# Designing a minibinder against an archaeal RNA phosphodiesterase

This site mixes hydrophobic side chains, charged groups and strand backbone, so a binder must bury greasy surface while replacing the hydrogen bonds that polar groups make with water. The target is RNA 2',3'-cyclic phosphodiesterase from Candidatus Bathyarchaeota archaeon. All structures and binding outcomes here are computed predictions, not experimental observations.

Target sequence: MVNKIYGAMENVSFKPFQVEIKGLGAFPNLRFPRVVWAGIRKGAEELRNIFEQLEPQLRKLGFQPDPKGFSPHITIARVKTGRNKAELAKTLKELAEKEFGVMIAKCLRLKKSTLTPRGPIYTTLKEVCR

Starting binder, 85 residues: MLKLAPNMRNPEDGELPVLVIPLRKGGEKKSIKLSPASAPKGDKNAIKIQREILEALLKYPKIFSEEERKEVKKAIKILKELEKQ

A model of the two together, with the target as the first chain:
């Protein structure tokens, strides 16, 4: 199976592209925050293109699509309790348009997650860089 | 109470994934991530972005428990060391 996933990754056509990281927010929304994220502005269309090339190949291998669809973001933290959620919402509103920087996206990596008492550890099984 | 995502808590590889596709089949969890190239010390822009996000959040101390604030400060210290390399 790993080699079949690697083949799907190798079939993705893209050039290295710029990704602009701007703004903080929460899923599903600021009233009921469960996940704190950083937003992606420039580069979102390229990310969608990569996703659209991968998702059909992964379905053919028997992997189900994410029911929430495609939403480009970076997960920063998970909200474990409702304590101070009003202060969190205020903080995220104040940082909603803060610019954090730009980086170049160029590598697809197949990761294996191993759960430990301290949380997940990720190991790279395969890598495709452009 | 905020728990940092694994890539933010353990930033040593400089990996900041901008696309994550979960792969579940059987009991083992896998994912495909899109990120900068890994250098031996990580991508400098990704490291700086991670540090700036954490520093921005630290300016609002009421969103953290004392233990969470310590964890964020530890991650920032690691990121600052990686930026020097």
């Amino acid at each position: 199976m790993v080699n079949k996933i690697y083949g799907a990754m190798e079939n993705v056509s893209f050039k290295p592209f710029q990704v602009e990281i701007k703004g903080l927010g929460a899923f599903p929304n600021l009233r009921f925050p469960r996940v704190v994220w950083a937003g992606i502005r420039k580069g979102a269309e390229e990310l969608r293109n990569i996703f659209e090339q991968l998702e059909p190949q992964l379905r053919k291998l028997g992997f189900q699509p994410d029911p929430k669809g495609f939403s480009p973001h970076i997960t920063i933290a998970r909200v474990k309790t409702g304590r101070n959620k009003a202060e969190l919402a205020k903080t995220l509103k104040e940082l909603a348009e803060k610019e954090f920087g730009v980086m170049i996206a160029k590598c697809l990596r197949l990761k294996k997650s191993t759960l430990t008492p301290r949380g997940p550890i990720y190991t790279t099984l395969k890598e495709v860089c452009r | 109470m905020l728990k940092l995502a694994p890539n933010m808590r353990n930033p040593e590889d400089g990996e900041l994934p901008v696309l994550v596709i979960p792969l579940r089949k059987g009991g083992e969890k896998k994912s495909i991530k899109l990120s900068p190239a890994s250098a031996p010390k990580g991508d400098k822009n990704a490291i700086k972005i991670q540090r700036e996000i954490l520093e921005a959040l630290l300016k609002y101390p009421k969103i953290f428990s004392e233990e969470e604030r310590k964890e964020v400060k530890k991650a920032i210290k690691i990121l600052k060391e990686l930026e020097k390399q």

Each variant carries a change in the binder and is compared with its parent, the best design so far.

## 1. L16M

Problem: Is L16M, in a binder loop, likely to reinforce the interaction?

Solution: No, predicted binding is left as is, and the parent stays. Methionine, similar to leucine in size and hydrophobicity, rests against the same target residues, I74 and M103.

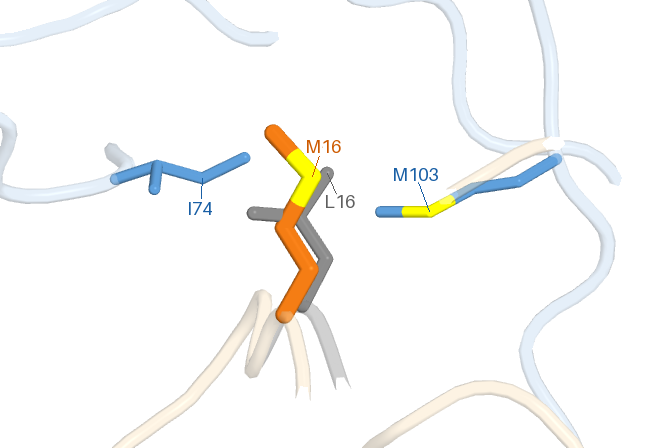
L16M, with the old side chain gray, the new one orange, and target I74 and M103 blue. The close-ups each come from a single predicted structure, whose polar contacts are dashed; the description keeps to bonds found in a majority of the models.

## 2. Y60K

Problem: Following the loop change Y60K, how does the binder compare with its parent?

Solution: It is predicted to bind comparably, so Y60 stays. Tyrosine lies against target T91, E94 and L95 and hydrogen-bonds to E94. Lysine keeps T91 and forms a salt bridge with E94, but loses L95 and approaches the target's positive K90. Nearby binder residues also lose packing, so gains and costs may cancel.

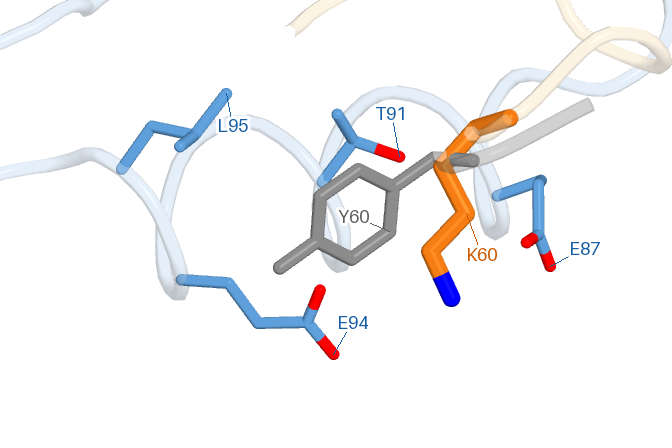
Y60K beside target T91, E94 and L95.

## 3. L2N

Problem: Would L2N, in strand 1, bind better or worse than the parent?

Solution: Neither, by prediction, and L2 stays. Leucine touches target V79 and L88. Asparagine gives up L88 but hydrogen-bonds with target R78, K80 and T81, largely through their backbone. These bonds may offset contacts lost here and at binder M1, K3 and R9.

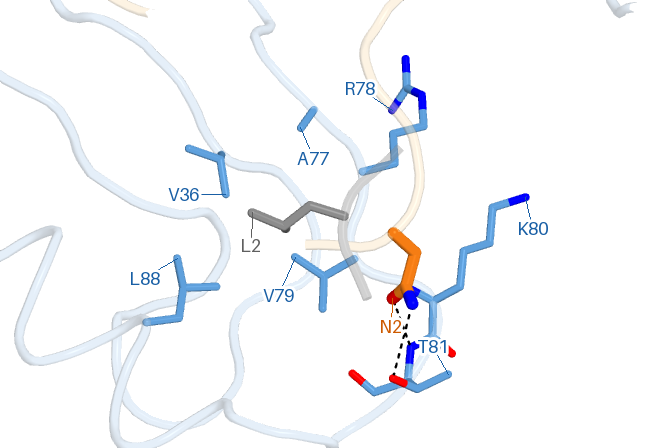
L2N with target R78, V79, K80, T81 and L88.

## 4. E52D

Problem: Does E52D, in the binder's helix, help, hurt or make no difference?

Solution: It is neutral in the model and is not kept. Glutamate only grazes target E99 and F100, and the shorter aspartate grazes F100, so little seems at stake.

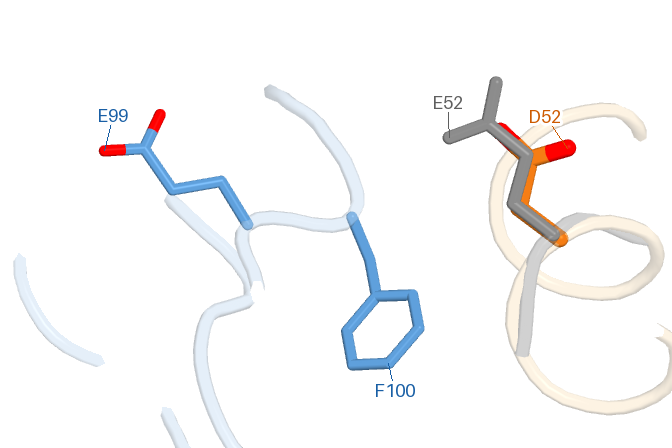
E52D near target E99 and F100.

## 5. V18T

Problem: Does V18T, in strand 2, bind less well than the parent?

Solution: No, it is expected to bind just as well; V18 stays. Threonine retains valine's contacts with target V19, I40 and L47 but loses I74 and M103. Its similar branched shape may make the hydroxyl tolerable.

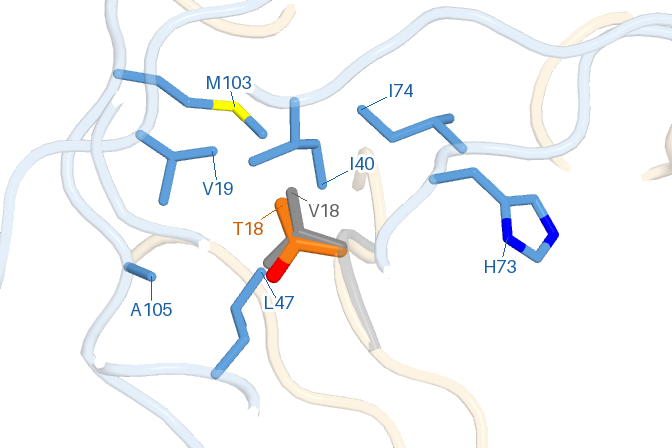
V18T among target V19, I40, L47, I74 and M103.

## 6. R24Q

Problem: How should R24Q, in strand 2, rank against the parent?

Solution: Level in predicted binding, so R24 stays. Both side chains merely brush target F63, suggesting that the positive charge contributes little.

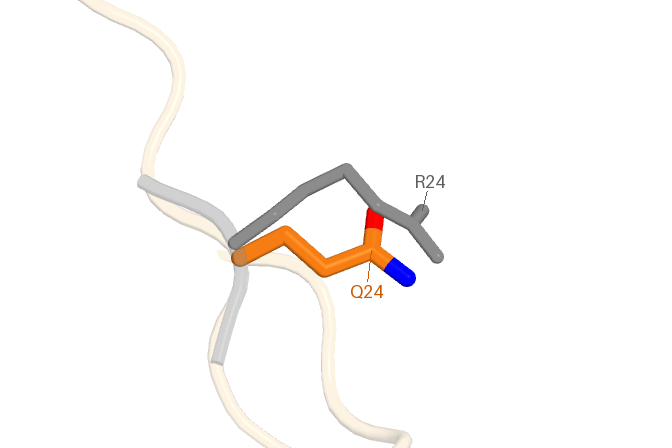
R24Q, with no target residue near enough to draw.

## 7. V18L

Problem: Is V18L likely to reinforce the interaction?

Solution: No, modelled binding is about the same, and valine remains. The larger leucine keeps target V19 and M103 but trades I40, L47 and I74 for A105, apparently redistributing the packing without improving it.

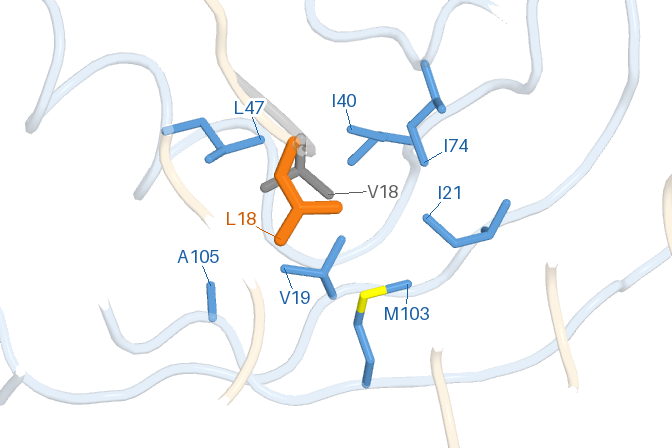
V18L among target V19, I40, L47, I74, M103 and A105.

## 8. E52A

Problem: Following E52A, how does the binder compare with its parent?

Solution: Computed binding is comparable, so the change is dropped. Alanine, like glutamate, scarcely reaches target F100. Together with E52D, this suggests that neither length nor charge matters much here.

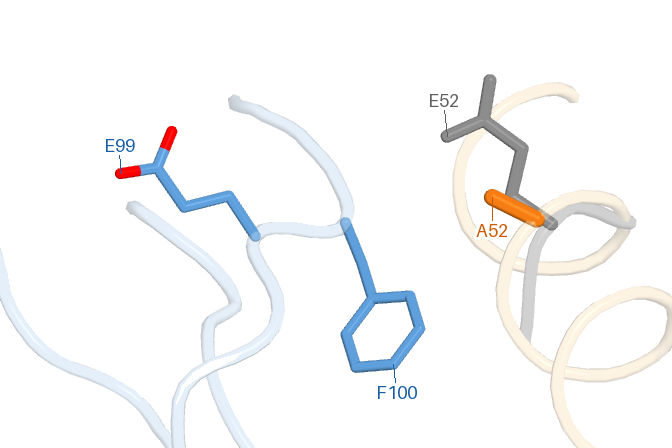
E52A near target E99 and F100.

## 9. I53V

Problem: Would I53V, in the helix, bind better or worse than the parent?

Solution: About the same is predicted, and I53 stays. Valine is one carbon smaller yet still meets target I76 and F100, which may be all this position requires.

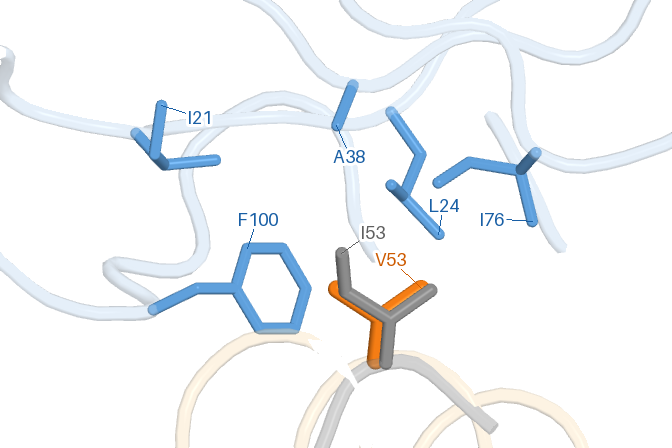
I53V with target I21, L24, I76 and F100.

## 10. L23M

Problem: Is L23M, in strand 2, helpful, harmful or neutral?

Solution: Neutral for predicted binding, so L23 stays. Flexible methionine reaches the same hydrophobic target residues as leucine, I5, L58 and F63, and finds no new partner.

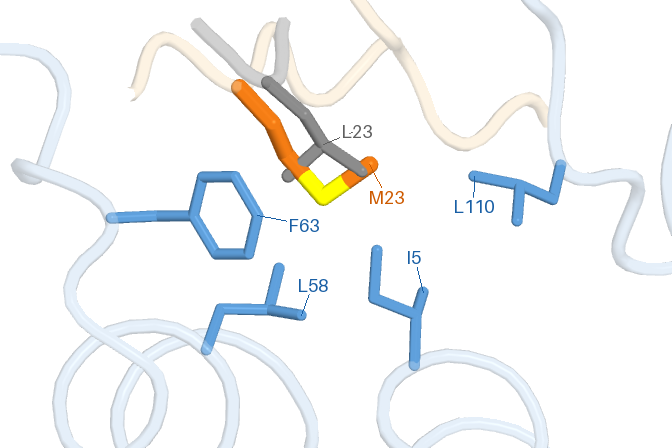
L23M beside target I5, L58 and F63.

## 11. L19F

Problem: Does L19F, in strand 2, bind less well than the parent?

Solution: No, just as well in the model; L19 stays. The ring keeps target I50 and exchanges F70 for L47 and P72, while binder V18 gains a backbone hydrogen bond with target H73. The contacts do not explain why these additions bring no benefit.

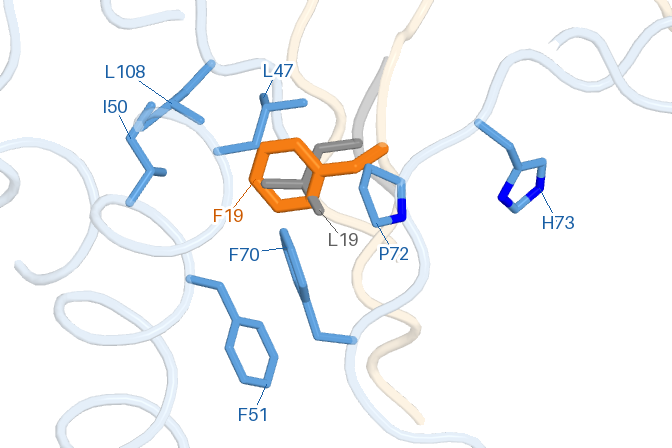
L19F among target L47, I50, F70, P72 and H73.

## 12. P6K

Problem: Where should the loop change P6K rank against the parent?

Solution: Level in computed binding, so P6 stays. Proline sits against target P120 and Y122, whereas lysine keeps only Y122. The P120 contact appears dispensable.

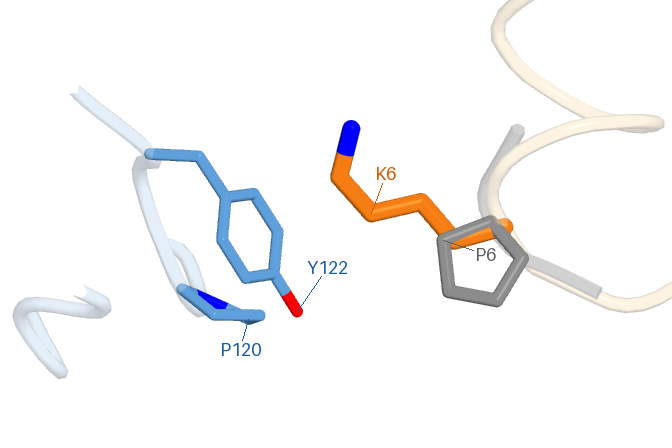
P6K beside target P120 and Y122.

## 13. R9K

Problem: Is R9K, in a loop, likely to strengthen the interaction?

Solution: No, expected binding is unchanged, and R9 stays. Arginine hydrogen-bonds to the backbone of target R118, which the shorter lysine hardly reaches. Several earlier neutral variants also lose this bond, so it probably adds little.

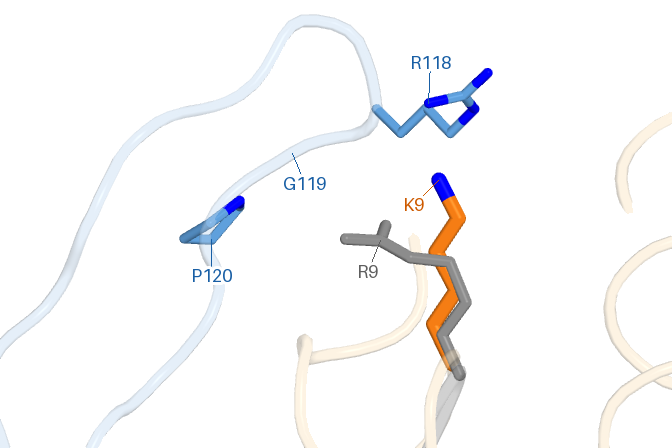
R9K near target R118, G119 and P120.

## 14. K33Y

Problem: Following K33Y, in strand 3, how does the binder compare with its parent?

Solution: It is predicted to bind better and becomes the new parent. Both residues pair with the backbone of target R109 and lie against target K111. Tyrosine plausibly suits this positive patch because it removes a like charge and offers a flat ring to the hydrocarbon stem of K111.

Elsewhere, binder D43 gains a hydrogen bond to the backbone of target I104, and binder A46 meets target M103, while binder A5 and R9 lose contacts. The cause may therefore be partly indirect.

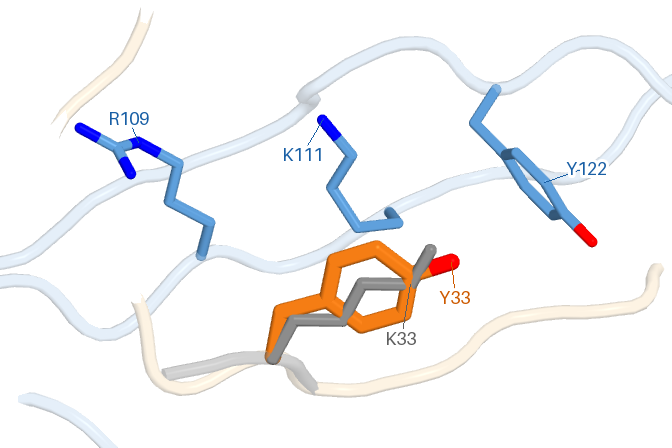
K33Y with target R109, K111 and Y122.

## 15. P36V

Problem: Would P36V, in strand 3, bind better or worse than the parent carrying K33Y?

Solution: Better, by prediction, and it is carried forward. The parent's proline only skims target M103 through C107 and R109, whereas valine nestles against hydrophobic target L47, I50 and L108. Valine also favors strands and restores the backbone NH that proline lacks.

In the new pose, strand 3 shifts register: binder Y33 now pairs with target K111, and binder S35 with target R109. Strand 2 gains contacts with target L47, P72 and H73 and loses others with I5, V19 and L54. The improvement may reflect this rearrangement as well as valine's own packing.

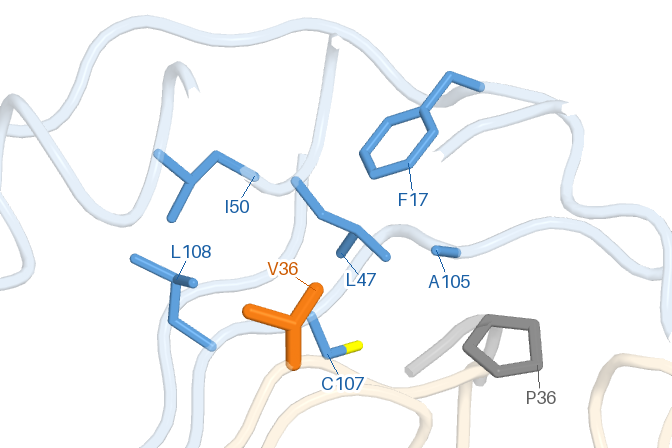
P36V, with the old binder laid onto the new pose, among target F17, L47, I50 and L108.

## 16. K62F

Problem: Does the loop change K62F help or hurt the K33Y/P36V parent, or is it neutral?

Solution: It is predicted to be neutral, so K62 stays. Either residue touches target E87 and hydrogen-bonds to target N84 through its own backbone, which needs no particular side chain. The ring finds no new partner, and binder I63 loses contact with E87.

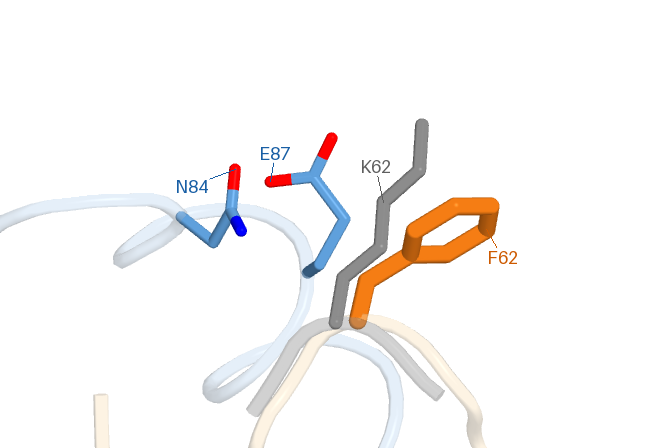
K62F beside target N84 and E87.

## What this target wants from a binder

The best design is K33Y/P36V, predicted to bind far better than the start, with a confidently modelled interface.

Final sequence: MLKLAPNMRNPEDGELPVLVIPLRKGGEKKSIYLSVASAPKGDKNAIKIQREILEALLKYPKIFSEEERKEVKKAIKILKELEKQ

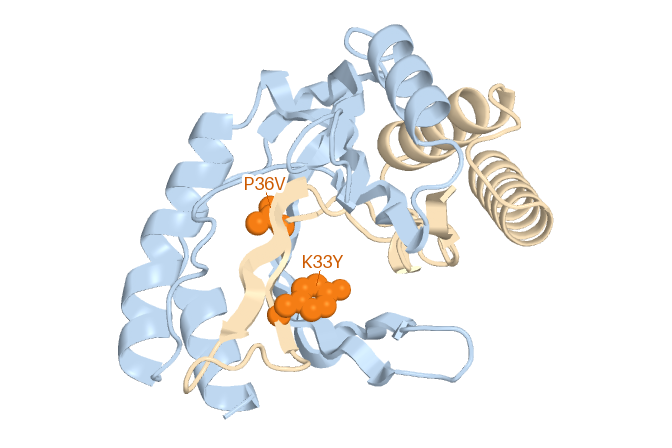
The final complex, with the target pale blue, the binder pale orange and the changed side chains Y33 and V36 as orange spheres.

The predictions favor binder strands that pair with the target's backbone: strand 1 around R78 and K80, strand 2 at Q64 and H73, and strand 3 from K106 to K111. Both gains arise in strand 3, where the model prefers an uncharged aromatic at position 33, beside target K111, and a branched hydrophobic residue at 36, facing target L47, I50 and L108.

Binder L2, V18, L19, L23, L34, I49, I53 and Y60 supply much of the remaining modelled packing. Hydrophobic side chains suit these positions, although 2, 18 and 60 each tolerate a polar replacement, and 34 and 49 are untested.

No variant is predicted to be worse than its parent, so the cautions are modest. The predictions argue against keeping lysine at 33 or proline at 36. They also give little reason to pursue like-for-like hydrophobic swaps or to adjust the lightly engaged position 52.